# Fitting a nanobody to a bacterial toxin

The site on this bacterial toxin poses a mixed chemical problem. Hydrophobic side chains lie among acidic ones, beside a strand whose backbone offers hydrogen bonds. A binder must cover the greasy surface without leaving polar groups buried and unpartnered.

Target sequence: MKDIRWNTEKNQKLIDERGISFENIVDYLERGEILEVFDHPNQDKYKAQKVFSIQITDYVYLVPFVETESEIFLKTIIPSRQATKKHRGGK

Starting binder, a 113-residue nanobody: DVQLVESGGGLVQPGGSLRLSCAASESIAGISLMAWYRQGPGEQRELVAVIFKSGLIFYADSVKGRFTISRDNAKNMVYLLMSNLRPEDTAVYYCNRSANAPWGQGTQVTVSS

Here is the predicted structure of the unmutated complex.
Amino acid sequence: MKDIRWNTEKNQKLIDERGISFENIVDYLERGEILEVFDHPNQDKYKAQKVFSIQITDYVYLVPFVETESEIFLKTIIPSRQATKKHRGGK
Amino acid sequence: DVQLVESGGGLVQPGGSLRLSCAASESIAGISLMAWYRQGPGEQRELVAVIFKSGLIFYADSVKGRFTISRDNAKNMVYLLMSNLRPEDTAVYYCNRSANAPWGQGTQVTVSS
Repeated sequence: MKDIRWNTEKNQKLIDERGISFENIVDYLERGEILEVFDHPNQDKYKAQKVFSIQITDYVYLVPFVETESEIFLKTIIPSRQATKKHRGGK
Repeated sequence: DVQLVESGGGLVQPGGSLRLSCAASESIAGISLMAWYRQGPGEQRELVAVIFKSGLIFYADSVKGRFTISRDNAKNMVYLLMSNLRPEDTAVYYCNRSANAPWGQGTQVTVSS
């Protein structure tokens, strides 16, 4: 895997508050657990951002990111009930 | 507004190979990522492979080691080379730059068992 990067302080907050890290995300990306990739719905506020939709066990996480010339930069990790229900067929 | 046309599908025996092509109506050199998805009968569309402008690539685990995605920015083409095809690879294959962008008609791949 080429360069995937993130903000170290944000990563620590995610670990402390949600028990999940960008290293976990990279592990799941490398396993091909990507459900889809889409443009961030609010392009006015989040220009050029895209979102990985990633299944981790029975739950779906949204991972906003941007691409630079040689790498991708992960912004945050968001658990999503709506995306989880959509993946499970709308429950 | 980039138009994408998928081609290269067909009927193939298990263990066979196909190369899918995605022809873009405009330059893809500036497009961050291109992806292949597939949708089997009665199933939800699923991601197969993603290729970034930087050359970073991800594959779904079910196709890793058998499928190869590539992009040729000079020709405005994205390819999916599929090897060792299995009946479960039977689907309509779509290329797209974003899952919330308009989808093309796709190209049918049928692997007879």

All structures and changes in binding described here are predictions, and none has been measured. Numbering is sequential along each chain and follows no antibody scheme.

At the start, the binder's CDR2 loop covers the hydrophobic patch, CDR3 runs along target residues E36 to D39, and CDR1 reaches target V37, K50 and E67. Each candidate is built from and compared with the baseline, the best design so far. Substitutions always refer to the binder.

## K53S

Binder K53, in CDR2, only grazes target E67. K53S appears to impair predicted binding.

The serine hydrogen-bonds to E67, including through its backbone, and binder L33 gains contact with target F65. These additions do not explain the loss, though removing a positive charge near an acidic loop may.

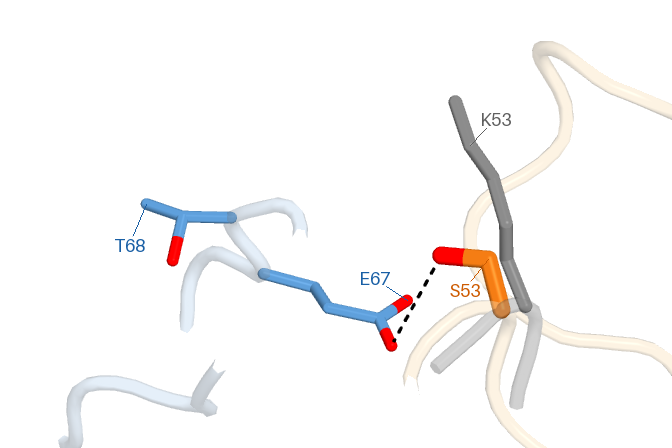
K53S near target E67 and T68, with the old side chain gray, the new one orange and target residues blue. Throughout, dashed lines are the polar contacts of just the one model drawn; the text follows the consensus of the predictions, so the two can differ.

## F52N

Binder F52, in CDR2, rests against target F52, F65, E67 and I72. The binder bearing F52N is predicted to stick far worse than the baseline.

No reliable pose emerges. A small polar amide is probably a poor replacement for a ring among hydrophobic neighbors.

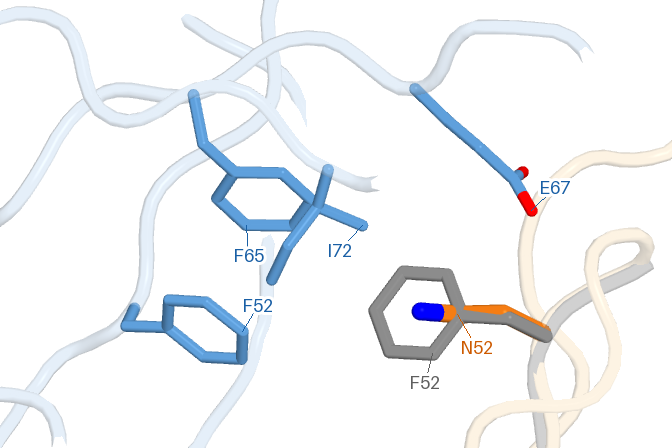
F52N superimposed beside target F52, F65, E67 and I72.

## F52Y

This candidate keeps the ring that meets target F52, F65, E67 and I72 and adds a hydroxyl. The prediction is that F52Y greatly reduces binding.

The complex cannot be modelled with confidence. Aromaticity alone seems insufficient: the hydroxyl may lack either room or a hydrogen-bond partner.

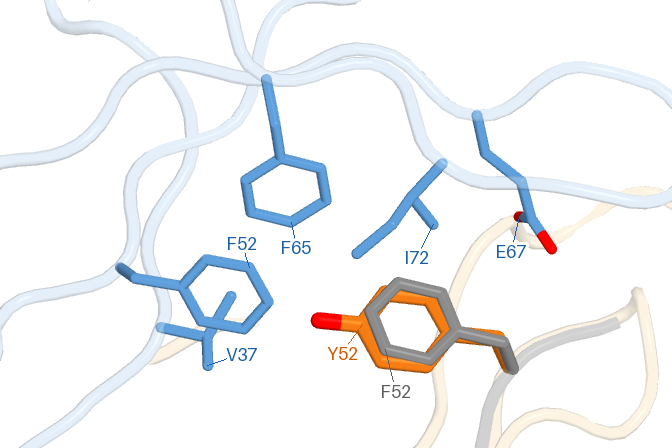
F52Y superimposed beside target V37, F52, F65, E67 and I72.

## F58L

Binder F58, in CDR2, lies against target I4, L29 and I34. Predicted engagement of the target intensifies with F58L, which becomes the baseline.

Leucine keeps only the L29 contact, but its neighbors rearrange. Binder L33 gains target F65 and a backbone hydrogen bond to E67, and binder K53 reaches target E69, while binder F52 and S54 lose their E67 contacts. The smaller side chain may let the loops settle more comfortably.

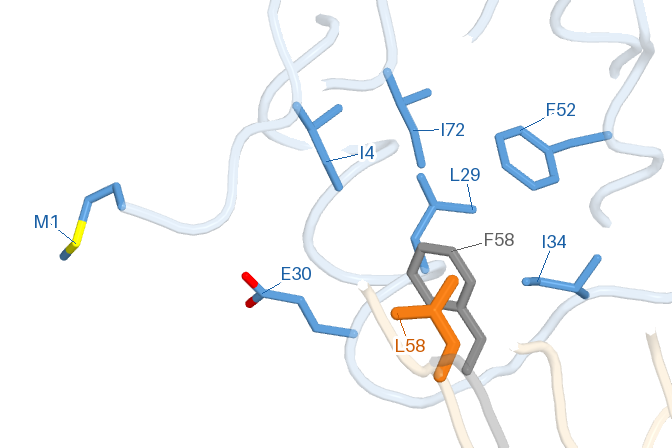
F58L among target M1, I4, L29, E30, I34, F52 and I72.

## G55P+Y59N+S98G

In CDR2, G55 has no steady contact and Y59 pairs its backbone with that of target G32. In CDR3, S98 touches target F38 and D39 and hydrogen-bonds to the D39 backbone. Together, the substitutions appear to impair predicted binding severely.

There is no dependable pose. Proline could distort the CDR2 turn and glycine could loosen CDR3, but their effects cannot be separated.

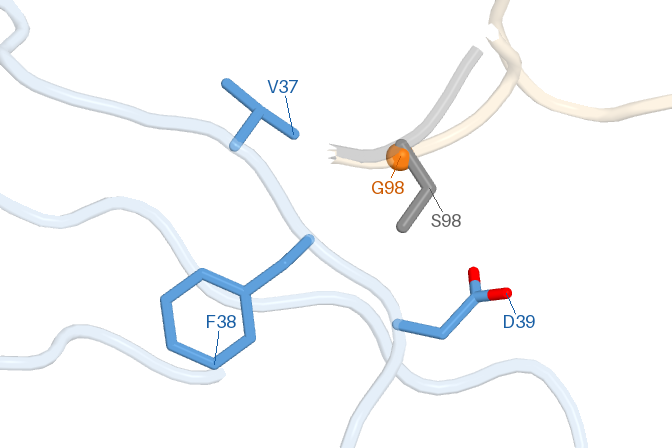
S98G near target V37, F38 and D39.

## N100T

Binder N100, in CDR3, leans on target F38 and hydrogen-bonds to the backbone of D39. With N100T, the binder is expected to hold the target much less well than the baseline.

The pose becomes uncertain. Threonine is also polar, but it is shorter and branches near the backbone, so it may be unable to reproduce the amide's bond.

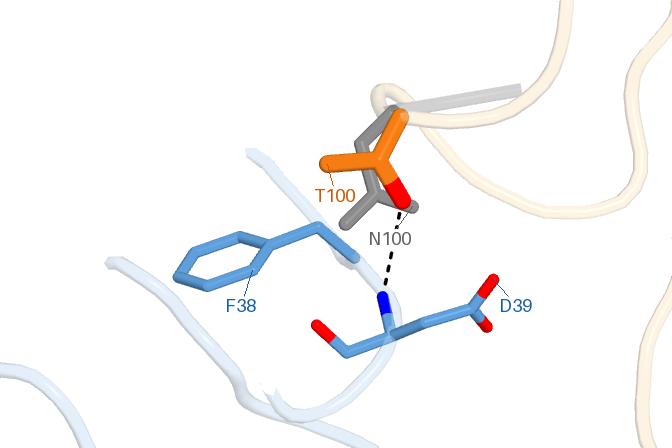
N100T near target F38 and D39.

## S32K+L56F+Y59I

Binder S32, in CDR1, hydrogen-bonds to target K50 and touches E67. L56, in CDR2, contacts target I4 and I72, and Y59 pairs with target G32. The computed verdict is a large reduction in binding.

No trustworthy complex forms. A lysine beside target K50 could be repelled and phenylalanine could crowd its site, but neither is tested alone.

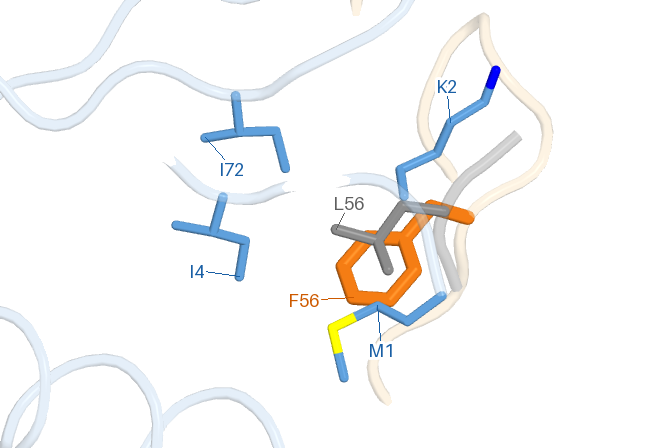
L56F near target M1, K2, I4 and I72.

## S32N+K53S+L56F

Binder S32 contacts target K50 and E67, and L56 contacts I4 and I72. Binder K53 now forms a salt bridge with target E69 and a backbone hydrogen bond to E67. Modelled engagement by this variant wanes sharply.

The binder adopts a different pose. N32 bonds to the target V37 backbone, S53 has no stable partner, and F56 lies along target E69 to I72. These new contacts apparently do not make up for the old arrangement.

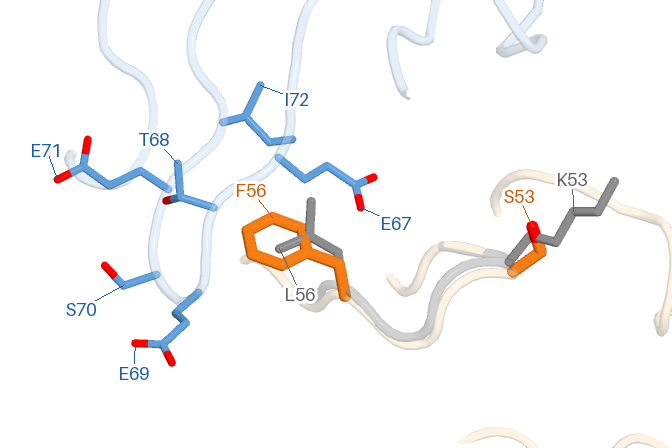
L56F and K53S, with the poses superimposed, near target E67 to I72.

## K53S in the F58L background

Here K53S comes alone, replacing the lysine that bonds to target E67 and E69. It appears to impair predicted binding greatly.

The pose changes, and the serine merely brushes target K50. The penalty exceeds that in the starting design, plausibly because there is now a salt bridge to lose. This substitution could also suffice to explain the previous candidate.

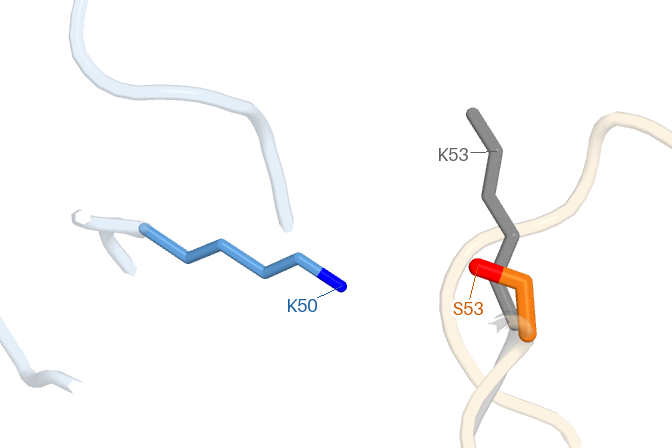
K53S, with the poses superimposed, near target K50.

## F52N+L58I+S98I

Binder F52 contacts target F52, F65 and I72, L58 contacts L29, and S98 contacts F38 and D39. The binder bearing all three substitutions is predicted to stick far worse than the baseline.

No convincing pose is found. F52N was very damaging alone, so little can be inferred about either isoleucine.

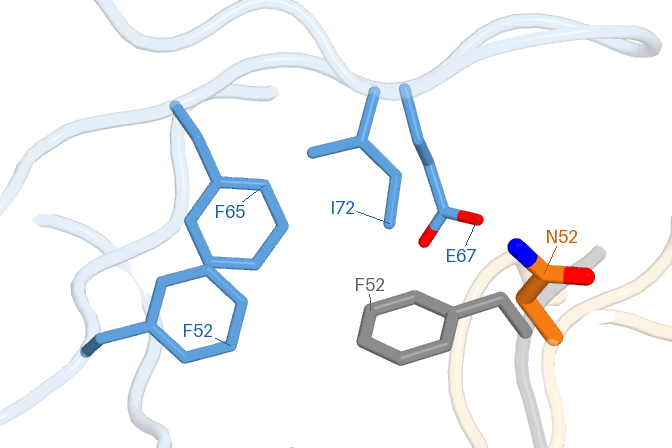
F52N superimposed beside target F52, F65, E67 and I72.

## R97Q

Binder R97, in CDR3, has only a glancing contact with target K50 in this baseline. The prediction for R97Q is strongly reduced binding.

Glutamine finds no lasting partner and the pose shifts. Binder L33 loses target F65 and E67, and framework Y37 loses its packing against target E36, although binder S54 gains E67 and L58 gains M1. Arginine formed a salt bridge with target D39 in the starting design, so its charge may matter more than one modelled pose suggests.

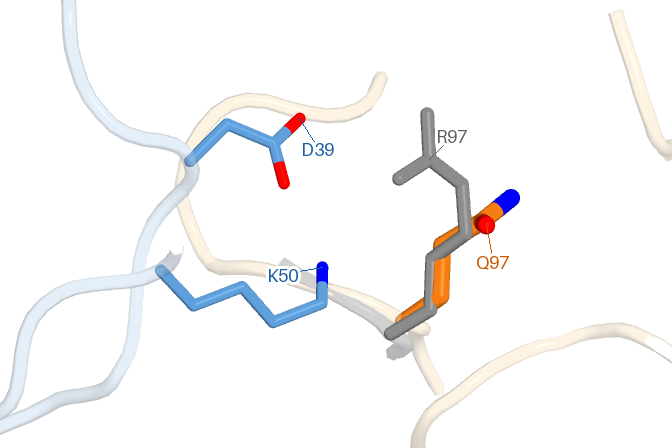
R97Q near target D39 and K50.

## S32Y+I57N+L58G

Binder S32 meets target K50 and E67, I57 in CDR2 has no steady contact, and L58 rests on target L29. Predicted engagement by this variant falls steeply.

Its placement is unresolved. Glycine removes a hydrophobic contact while tyrosine adds bulk between charged residues, and either could contribute.

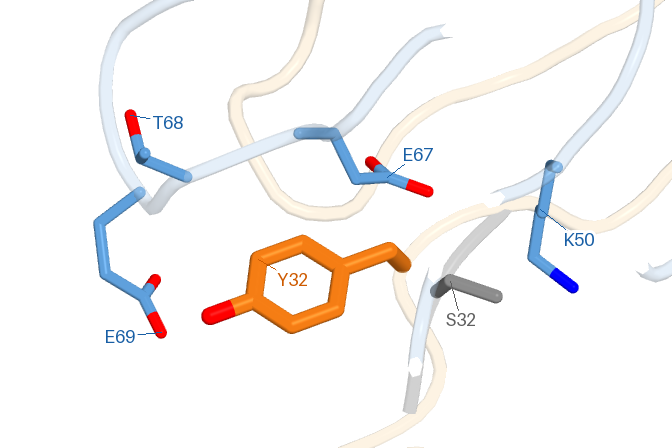
S32Y superimposed beside target K50, E67, T68 and E69.

## L33N+F52V+S98V

Binder L33, in CDR1, lies against target V37, K50 and F65, and its backbone bonds to E67. Binder F52 fills the hydrophobic patch, and S98 bonds to the target D39 backbone. The combination appears to weaken predicted binding drastically.

The model settles on no credible pose. Two hydrophobic contacts and a hydroxyl are altered at once, so no single cause can be assigned.

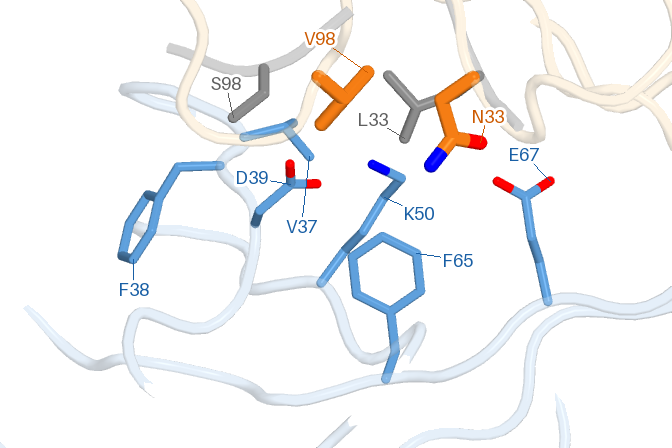
L33N and S98V superimposed beside target V37, F38, D39, K50, F65 and E67.

## M34I+I57K+A99S

Binder M34, in CDR1, and I57 make no steady target contacts. A99, in CDR3, touches target E36 and pairs backbone to backbone with V37. This binder is predicted to stick better than the baseline, and all three substitutions are carried forward.

S99 keeps alanine's contacts and adds hydrogen bonds to E36 and the V37 backbone. Binder L58 gains target M1, and the R97 backbone bonds to target K50. Binder I34 and K57 remain without steady contacts. Serine offers the most visible explanation, but the other two could help through loop shape or charge, so the credit stays shared.

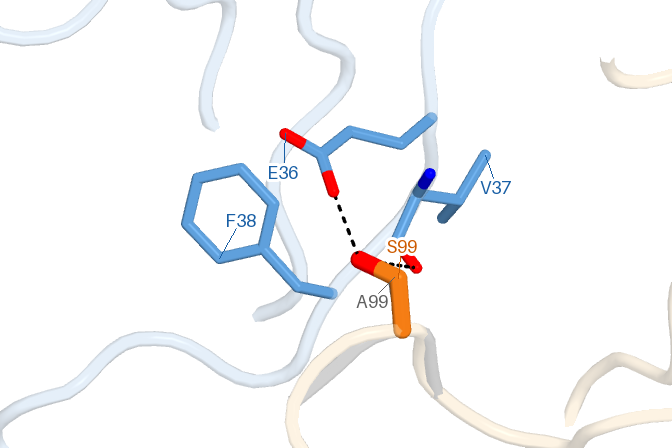
A99S near target E36, V37 and F38.

## S32Y

In the new baseline, binder S32 touches and hydrogen-bonds to target E67. The computed call is that S32Y greatly reduces binding.

Tyrosine still touches E67 but loses the bond. Farther away, binder L47 loses target I34 and binder L56 loses I72, suggesting that the large ring levers the binder out of position.

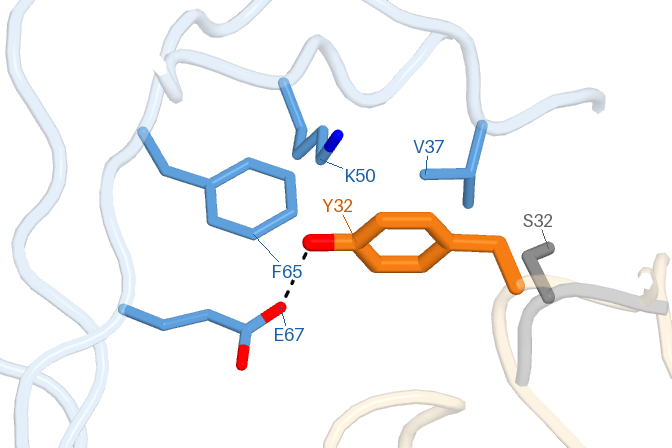
S32Y, with the poses superimposed, near target V37, K50, F65 and E67.

## S98N

Binder S98 rests on target F38 and hydrogen-bonds to the D39 backbone. Expected engagement by the S98N variant wanes greatly.

Asparagine bonds to the D39 side chain instead. Binder R97 loses its salt bridge to D39, L33 its bond to target E67, and K53 its packing on E69. New contacts from binder S54 to target E67 and from K64 to R31 apparently cannot compensate. The longer side chain may compete with R97 for D39.

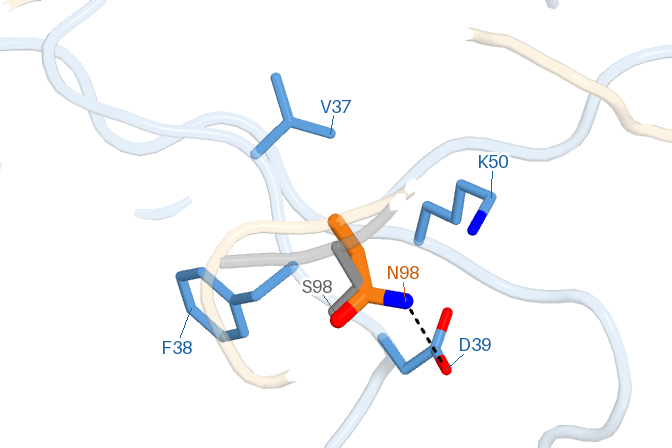
S98N near target V37, F38, D39 and K50.

## L33N+L56V+L58P

Binder L33 contacts target V37, K50, F65 and E67. L56 covers target M1, I4 and I72, and L58 covers M1 and L29. Replacing these leucines appears to impair predicted binding severely.

No pose is reliable. Hydrophobic coverage probably shrinks, and proline may disturb the backbone, but the individual effects are unknown.

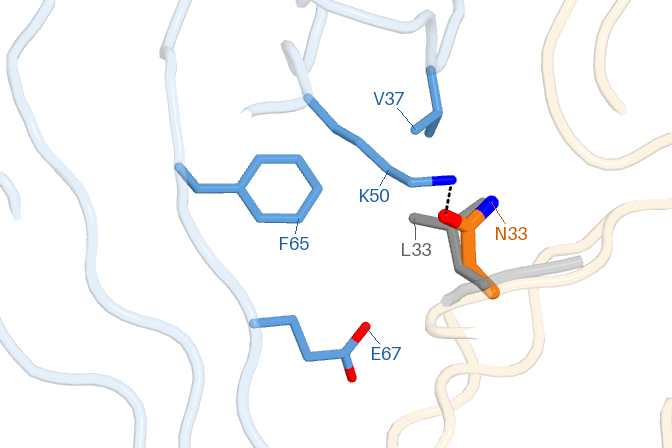
L33N near target V37, K50, F65 and E67.

## L33D+K53Y+Y59S

Binder L33 contacts target V37, K50, F65 and E67, K53 bonds to E67 and E69, and Y59 pairs with G32. The binder bearing these substitutions is predicted to stick worse than the baseline.

D33 forms a salt bridge with target K50 but gives up leucine's packing and sits near the like-charged E67, which binder S32 no longer contacts. Y53 keeps the backbone bond to E67 but loses the E69 salt bridge, while S59 preserves the backbone pairing. The new ion pair probably does not repay these losses.

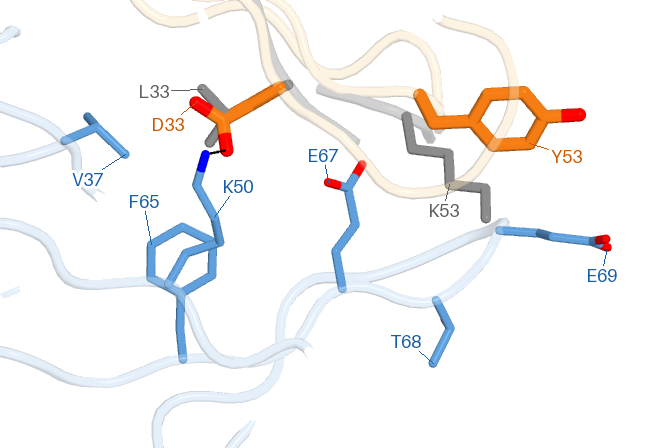
L33D and K53Y near target V37, K50, F65, E67, T68 and E69.

## What this target wants

The best design carries M34I+I57K+F58L+A99S. It is predicted to bind far better than the start, with a confidently modelled interface.

Final sequence: DVQLVESGGGLVQPGGSLRLSCAASESIAGISLIAWYRQGPGEQRELVAVIFKSGLKLYADSVKGRFTISRDNAKNMVYLLMSNLRPEDTAVYYCNRSSNAPWGQGTQVTVSS

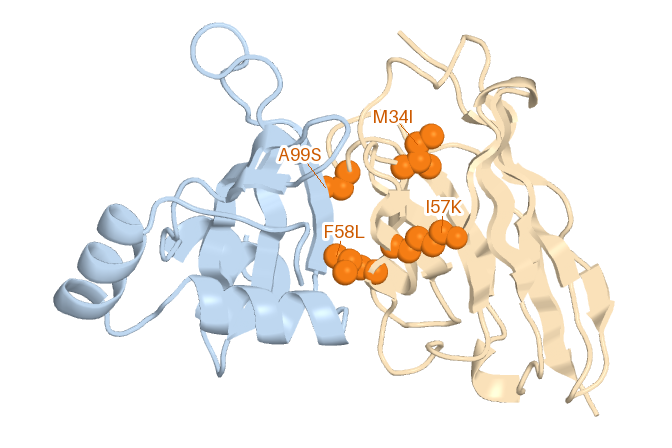
The final complex, with the target pale blue, the binder pale orange and the side chains that differ from the start as orange spheres.

The predictions favor a closely fitted hydrophobic center. Binder position 52 wants phenylalanine against target F52, F65 and I72, and position 58 prefers leucine to phenylalanine beside target L29. Leucines at 33 and 56 complete the cover, though they were only changed in combinations.

Along the target's E36 to D39 strand, the models favor compact hydrogen-bonding side chains at binder positions 98 to 100: serine, serine and asparagine, with the evidence for S99 shared with I34 and K57. They also favor a small serine at binder position 32 beside target E67, and positive charges at 53 and 97 facing target E69 and D39.

The changes to avoid, on these predictions, are polar groups at binder position 52, bulk at 32, loss of either positive charge, and seemingly mild swaps at 98 and 100. A new hydrogen bond or salt bridge is worth having only if the surrounding fit survives.